Binding a strand surface of Aec69

The binder, a 90-residue minibinder, covers a surface of the bacterial protein Aec69 built mostly from strands, where hydrophobic side chains mix with polar and charged ones. All structures and binding changes here come from computer prediction and none from experiment.

Target sequence: MIHLFKTCMITAFILGLTWSAPLRAQDQRYISIRNTDTIWLPGNICAYQFRLDNGGNDEGFGPLTITLQLKDKYGQTLVTRKMETEAFGDSNATRTTDAFLETECVENVATTEIIKATEESNGHHVSLPLSVFDPQDYHPLLITVSGKNVN

Starting binder: GFVLEDPDYKIELVKLSRPVDEEIIDLVLKFVLSFLLNGGSPEYKEKVVPYKDSTLIFKVLHESEKFVIVKMYDVEKGIFTLFAFEVKKN

This is the structural model for those sequences.
């Protein structure tokens, strides 16, 4: 059995027809992501460090390309850049990976928004649904996902 | 500071997340040079280096035109060190 969740349609049996979505969330691929550091480099260059963690099942991810927008506190886009990751998450030893977004340091960065992601799978670049991302609440750089409500 | 000059590249350490032996910095500088001289090929992105009573694993985490960021993992101590290098092509 590849899931902790038994074949329990019974969890949907609550009088009132509650669907057991929370118990099945672990059967889906899922990426916890947070900004862990910002490295100031010579020439006014910022490297924003992110940690990605496979928080789902044992199905890992191929290399990702993630398009990020750095935004000010009013939601205005300051910079759009791509960040690449290595494959990760198919074992405890590879559960996490680090990735860097390098760009000119700009003032007033308040958030970064994930607006697109692709995964390399079997030699092809395939769109990755943004719903896989679960940004951790980390300040000063808040991560948001395009089309997803921010708490 | 710590600089490695080669006919093709000048590589300078510009950030270090924790103090390490100077000998280790020299090893990482040579690792970065080897990576650059081989065109940033994936085969040169990682190296296992014995050092005293430990095993060090160097890994290129990021490369741009101007910077290379390396993670060193000390297997015996279970700790990571980040190095950022500025790279100038001669």
């Amino acid at each position: 059995m590849i899931h902790l969740f038994k074949t329990c349609m019974i969890t949907a049996f609550i009088l009132g027809l509650t669907w057991s979505a929370p118990l099945r969330a672990q059967d889906q691929r899922y990426i916890s992501i947070r900004n862990t550091d910002t490295i100031w480099l010579p020439g006014n260059i910022c490297a924003y460090q992110f940690r990605l963690d496979n928080g789902g099942n044992d199905e890992g991810f191929g290399p990702l390309t993630i398009t990020l927008q750095l935004k000010d506190k009013y939601g205005q886009t300051l910079v759009t850049r791509k960040m690449e990751t290595e494959a990760f998450g198919d074992s405890n030893a590879t559960r996490t990976t680090d990735a860097f977004l390098e760009t000119e340091c700009v003032e007033n960065v308040a958030t970064t928004e994930i607006i697109k992601a692709t995964e390399e799978s079997n030699g092809h670049h395939v769109s990755l649904p943004l719903s896989v991302f679960d940004p951790q609440d980390y300040h000063p750089l808040l991560i948001t996902v395009s089309g997803k409500n921010v708490n | 500071g710590f600089v490695l000059e080669d006919p093709d590249y000048k590589i300078e350490l510009v950030k270090l997340s924790r103090p390490v032996d100077e000998e280790i910095i020299d090893l990482v500088l040579k690792f970065v040079l080897s990576f650059l001289l081989n065109g940033g090929s994936p085969e040169y992105k990682e190296k296992v280096v014995p050092y005293k009573d430990s095993t060090l694993i160097f890994k290129v985490l990021h490369e741009s035109e101007k910077f290379v960021i390396v993670k060193m993992y000390d297997v015996e101590k279970g700790i990571f060190t980040l190095f950022a290098f500025e790279v100038k092509k001669n």

At the start, the binder's F67 rests against target L41, P42 and I45, and its L61, H62 and I69 gather on target F100. Binder H62 and S64 hydrogen bond to target E102. Each variant is made from the best design so far and compared with it.

1. Q: Is the variant with L to V at position 82 predicted to be a stronger or weaker binder than the starting design? A: Neither, about on par with it. On the binder's sixth strand, leucine only grazes target Q49, and the shorter valine only grazes target I39. One marginal contact replaces another, and the starting design stays.

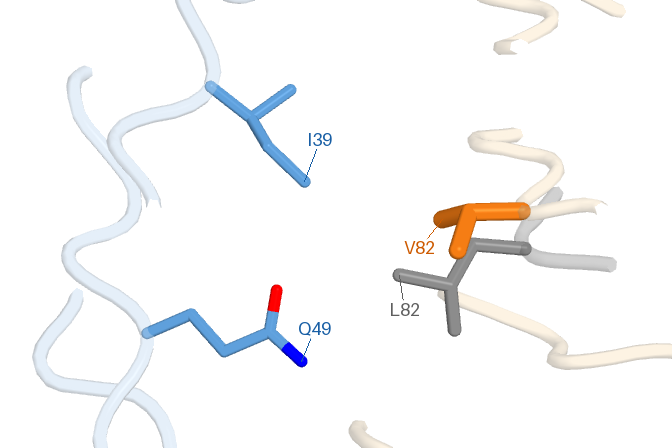
L to V at position 82 near target I39 and Q49, with the old side chain gray, the new one orange and target residues blue. These views use one predicted model apiece and draw its polar contacts as dashes; the text follows the consensus of the predictions, so the two can differ.

2. Q: How is predicted binding affected by F to T at position 67? A: Very negatively. The phenylalanine, on the fifth strand, spans target L41, P42 and I45. With threonine, the binder cannot be placed on the target with confidence. A small, partly polar side chain probably cannot cover this hydrophobic patch, and F67 stays.

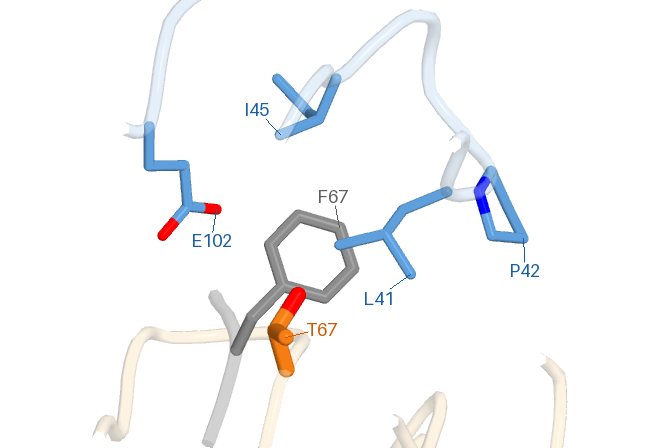
F to T at position 67, with target L41, P42, I45 and E102.

3. Q: Does K to Y at position 15 give better predicted affinity than the best design so far has? A: Yes, much better. Both side chains reach from the second strand to pack against target I39, and binder L82 now also meets target F100. A broad aromatic ring plausibly covers an isoleucine better than a flexible, charged lysine does. This variant becomes the best design so far, and Y15 is carried forward.

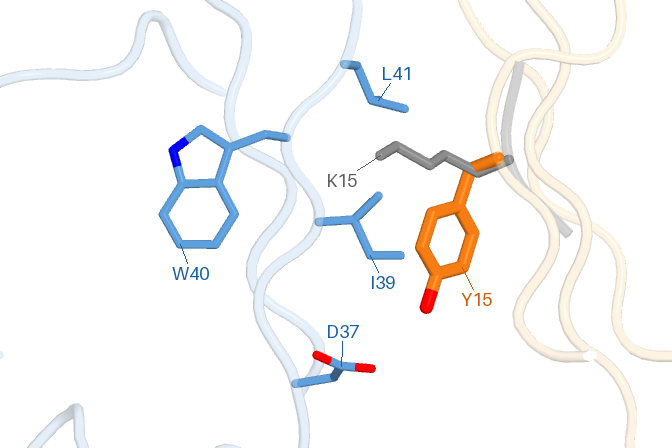
K to Y at position 15, with target D37, I39, W40 and L41.

4. Q: True or false: V to I at position 14 changes predicted binding very little. A: False; it deteriorates sharply. Valine, on the second strand, sits against target P42, while isoleucine reaches both P42 and L41. The added contact does not explain the loss, though the extra methyl group may crowd a patch that binder F67 already occupies. V14 stays.

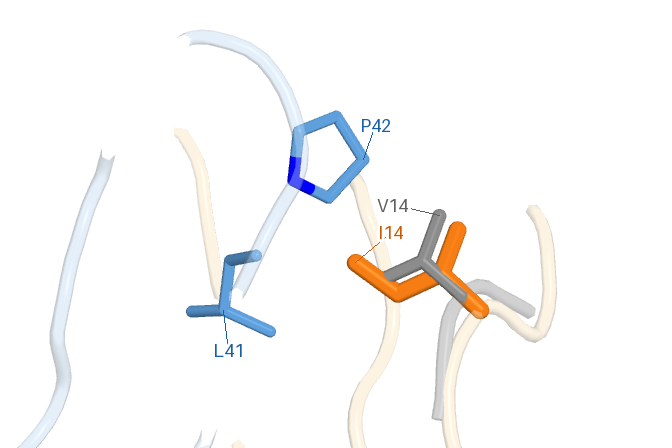
V to I at position 14, with target L41 and P42.

5. Q: Is the variant with K to P at position 59 and E to R at position 86 expected to bind more strongly or more weakly? A: Far more weakly. Binder K59, on the fourth strand, forms a salt bridge with target E86, whereas proline makes no lasting contact. On the sixth strand, the binder's own E86 brushes target P42, and arginine packs against it. Binder L82 also loses target F100. Proline lacks the backbone hydrogen that strands use to pair, so it is a suspect, but the two effects cannot be separated. Neither replacement is kept.

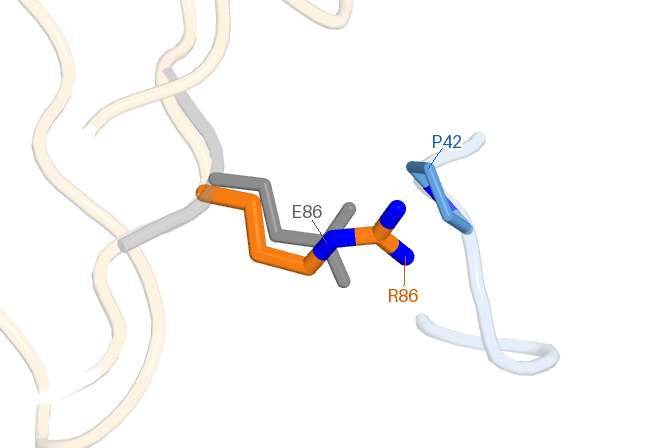
E to R at binder position 86, with target P42.

6. Q: How is modelled binding affected by S to N at position 64 together with K to N at position 71? A: Negatively. In the loop at 64, asparagine keeps serine's hydrogen bond to target E102. On the fifth strand, K71 has a salt bridge to target D98 that the shorter, neutral asparagine cannot make. Binder K59 also loses its bridge to target E86, and binder L82 moves from target F100 to I39. The lost charge pairs may contribute, but neither replacement is tested alone. Both are dropped.

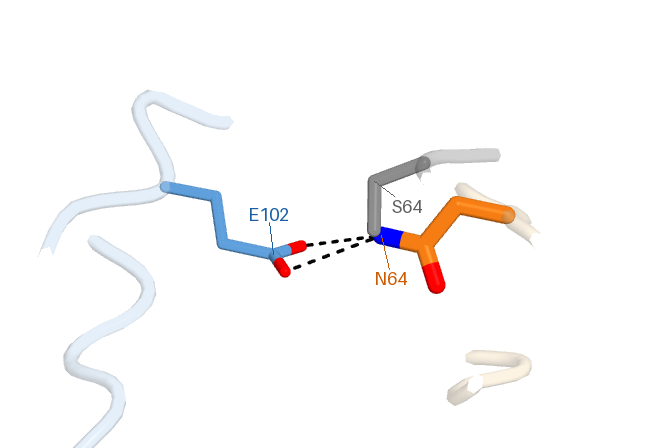
S to N at position 64, with target E102.

7. Q: Does N to Q at position 90 improve predicted affinity? A: No, it is about equal. This is the binder's last residue, and neither amide holds a contact with the target. Binder L82 again trades target F100 for I39, which suggests that its exact partner matters little. N90 stays.

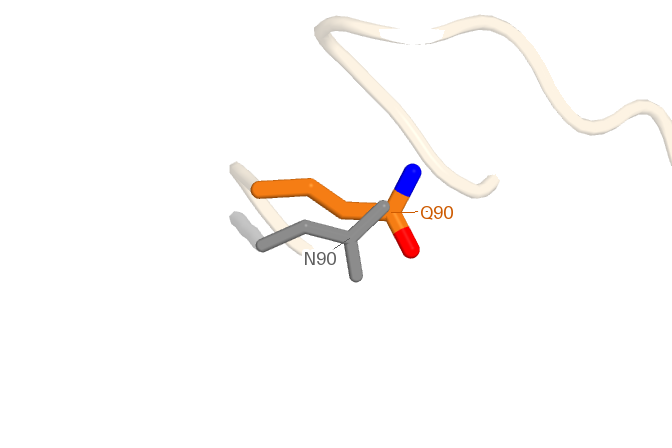
N to Q at position 90, with no target residue close enough to draw.

8. Q: True or false: F to Q at position 67 with L to R at position 82 changes predicted binding very little. A: False; it deteriorates greatly. In the best design so far, F67 lies against target L41, P42, I45 and E102, and L82 against target F100. With two polar side chains in their place, no reliable bound arrangement emerges. The earlier threonine result suggests that losing the ring could be enough, leaving the arginine's effect unknown. Both are discarded.

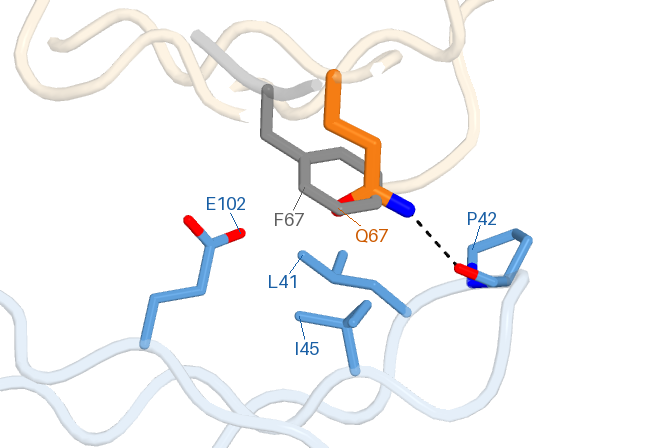
F to Q at position 67, with target L41, P42, I45 and E102.

9. Q: Is the variant with K to Y at position 45 and F to Y at position 67 a stronger or weaker binder in the prediction? A: Much weaker. Binder K45, in a loop, just reaches target E86, and its replacement has no steady partner. Y67 still packs against target L41, I45 and E102, but now hydrogen bonds to the backbone of P42. The binder shifts on the target, and its K71 loses the salt bridge to target D98. Accommodating the hydroxyl may force that shift, although position 45 could share the blame. Neither is kept.

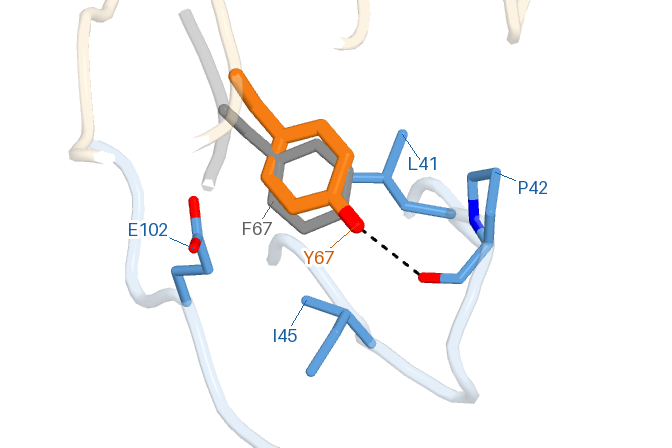
F to Y at position 67, with target L41, P42, I45 and E102.

10. Q: How is computed binding affected by E to D at position 5? A: It isn't, really. This first-strand residue keeps its negative charge and has no stable contact with the target in either form. Binder L82 lets go of target F100 at no evident cost. E5 stays.

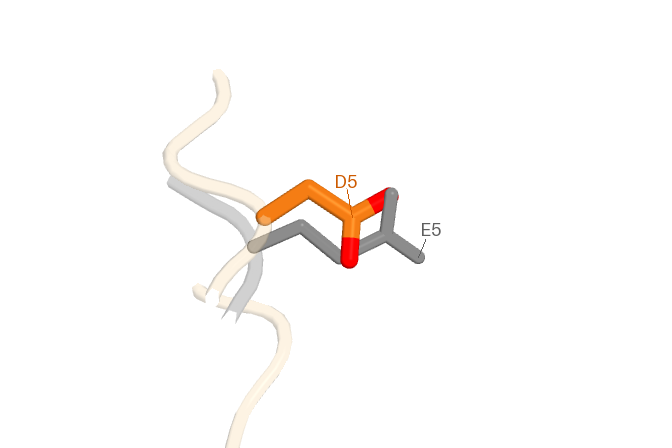
E to D at position 5, with no target residue close enough to draw.

11. Q: Does H to Q at position 62 give the binder better expected affinity? A: No, far poorer. From the fourth strand, histidine both packs against target F100 and hydrogen bonds to target E102. Glutamine keeps the packing but loses the bond. Although glutamine can donate hydrogen bonds, the rigid ring seems better shaped to serve both partners at once. H62 stays.

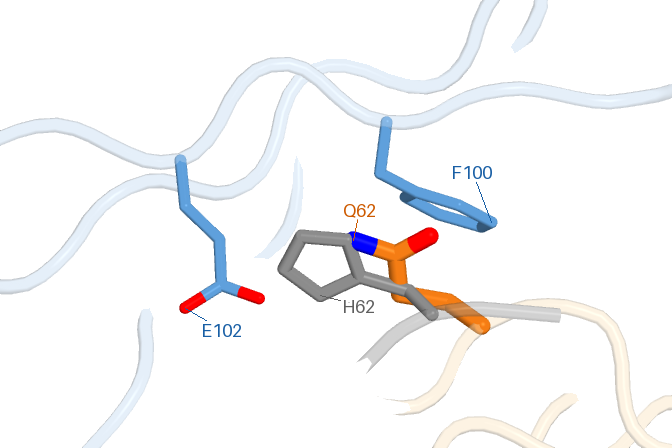
H to Q at position 62, with target F100 and E102.

12. Q: True or false: L to I at position 61 with F to L at position 67 leaves predicted binding nearly unchanged. A: False; it deteriorates steeply. At 61, on the fourth strand, isoleucine meets target F100 as leucine does. At 67, leucine retains only target L41, giving up P42, I45 and E102. This suggests that the site needs breadth as well as hydrophobicity, though the change at 61 may also contribute. Both are rejected.

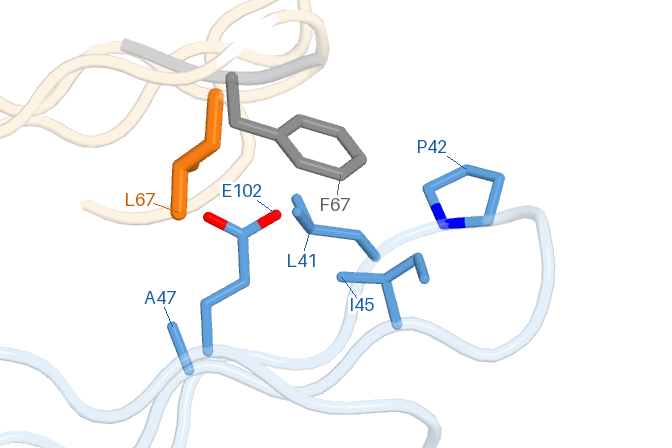
F to L at position 67, with target L41, P42, I45, A47 and E102.

13. Q: Is the variant with L to M at position 82 predicted to bind more strongly or more weakly? A: Neither, it is about level with the best design so far. Methionine packs against target F100 just as leucine does. Along with the valine result, this suggests little preference among these hydrophobic side chains. L82 stays.

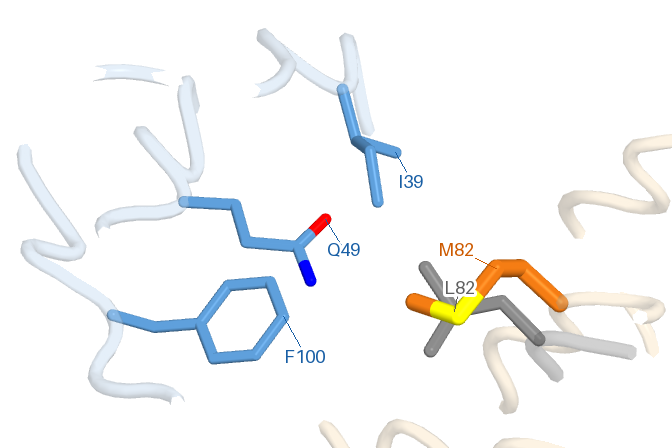
L to M at position 82, with target I39, Q49 and F100.

14. Q: How is predicted binding affected by E to K at position 86? A: Hardly at all. The binder's glutamate only skims target P42, and lysine finds no steady partner. Tolerating a reversed charge suggests that this position contributes little, and makes proline the likelier problem in variant 5. The replacement is not kept.

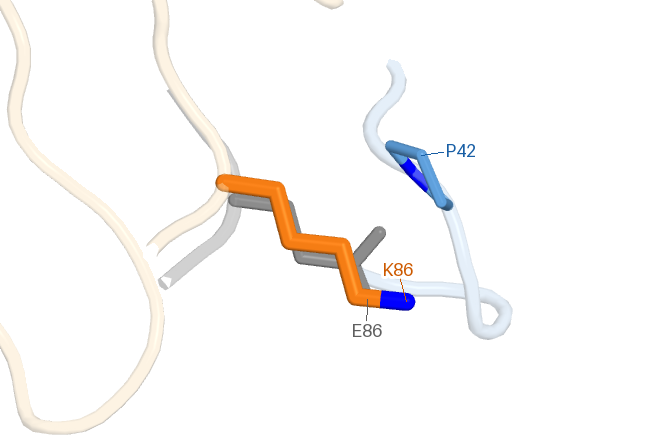
E to K at binder position 86, with target P42.

15. Q: Does L to K at position 82 with E to Q at position 86 give better predicted affinity? A: Yes, better. Where leucine lay against target F100, lysine forms a salt bridge with target D37 and a hydrogen bond with target Q49. Binder Q86 grazes target P42 as the glutamate did. The gain comes despite the loss of the salt bridges from binder K59 to target E86 and from binder K71 to target D98. Lysine's long reach to two polar partners is a plausible cause, but no variant isolates it. Both replacements are carried forward in the new best design so far.

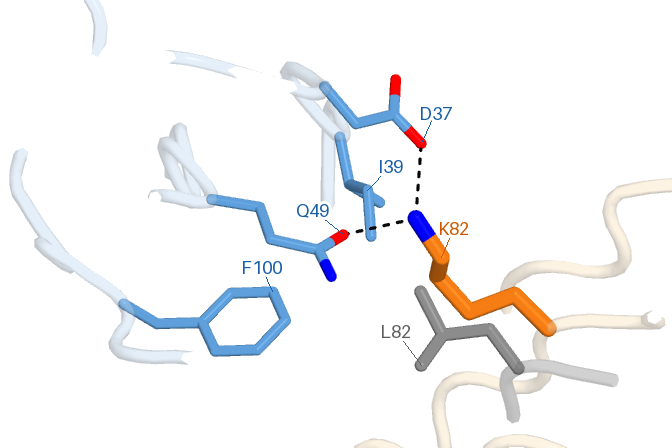
L to K at position 82, with target D37, I39, Q49 and F100.

16. Q: True or false: K to R at position 47 changes modelled binding very little. A: True. On the binder's third strand, one positive side chain replaces another, and neither engages the target steadily. K47 stays.

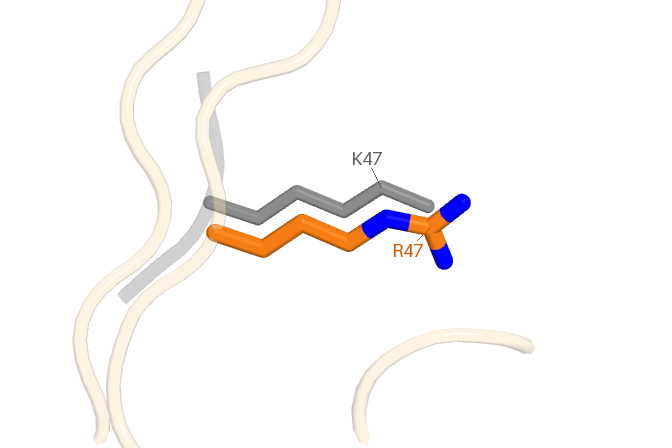
K to R at binder position 47, with no target residue close enough to draw.

17. Q: Is the variant with D to K at position 8 expected to be a stronger or weaker binder? A: Neither, about the same. This loop residue makes no lasting contact with the target before or after, which probably explains why flipping its charge matters so little. D8 stays.

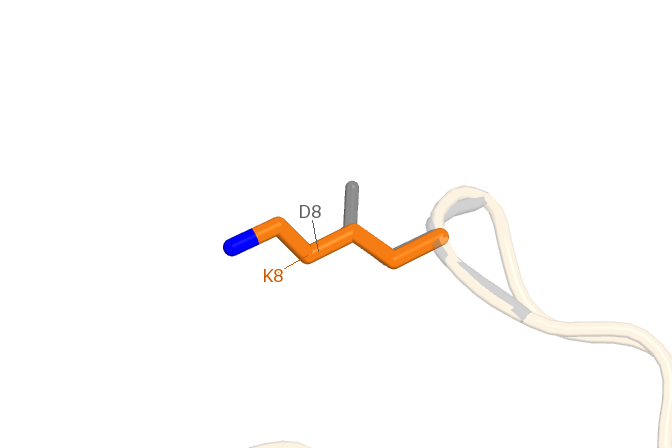
D to K at position 8, with no target residue close enough to draw.

The best design overall is variant 15, which carries K to Y at position 15, L to K at position 82 and E to Q at position 86. It is predicted to bind far better than the starting design, with a confidently modelled interface. In it, binder K45 forms a salt bridge with target E86, while binder K71 sits near the like charge of target R51.

Final binder: GFVLEDPDYKIELVYLSRPVDEEIIDLVLKFVLSFLLNGGSPEYKEKVVPYKDSTLIFKVLHESEKFVIVKMYDVEKGIFTKFAFQVKKN

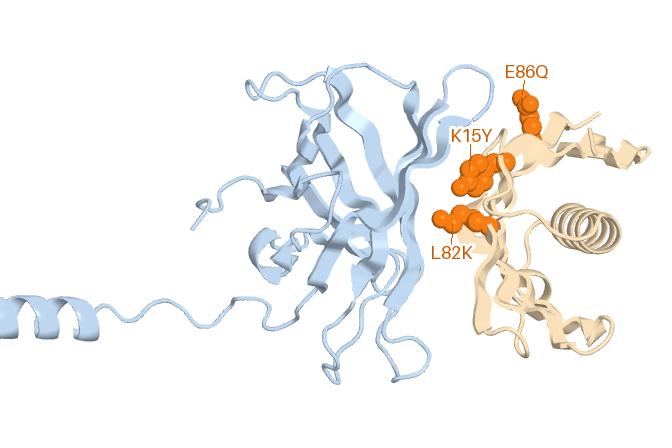
The whole final complex, with the target pale blue, the binder pale orange and the side chains that differ from the start as orange spheres.

For this target, the predictions favor phenylalanine at binder position 67 across target L41, P42 and I45, a compact valine at 14 against P42, and tyrosine at 15 over I39. They favor histidine at 62 to join target F100 and E102, with hydrophobic L61 and I69 alongside and S64 offering another hydrogen bond. Lysine at 82, reaching target D37 and Q49, is favored in combination with glutamine at 86.

They weigh against isoleucine at 14, glutamine at 62 and, less certainly, proline at 59. Every variant that replaces F67 fares far worse, whether the newcomer is smaller, polar or tyrosine, although only threonine is tested alone. An extra contact is no guarantee of better predicted binding, and the changes tried away from the interface, at 5, 8, 47 and 90, offer no appreciable gain.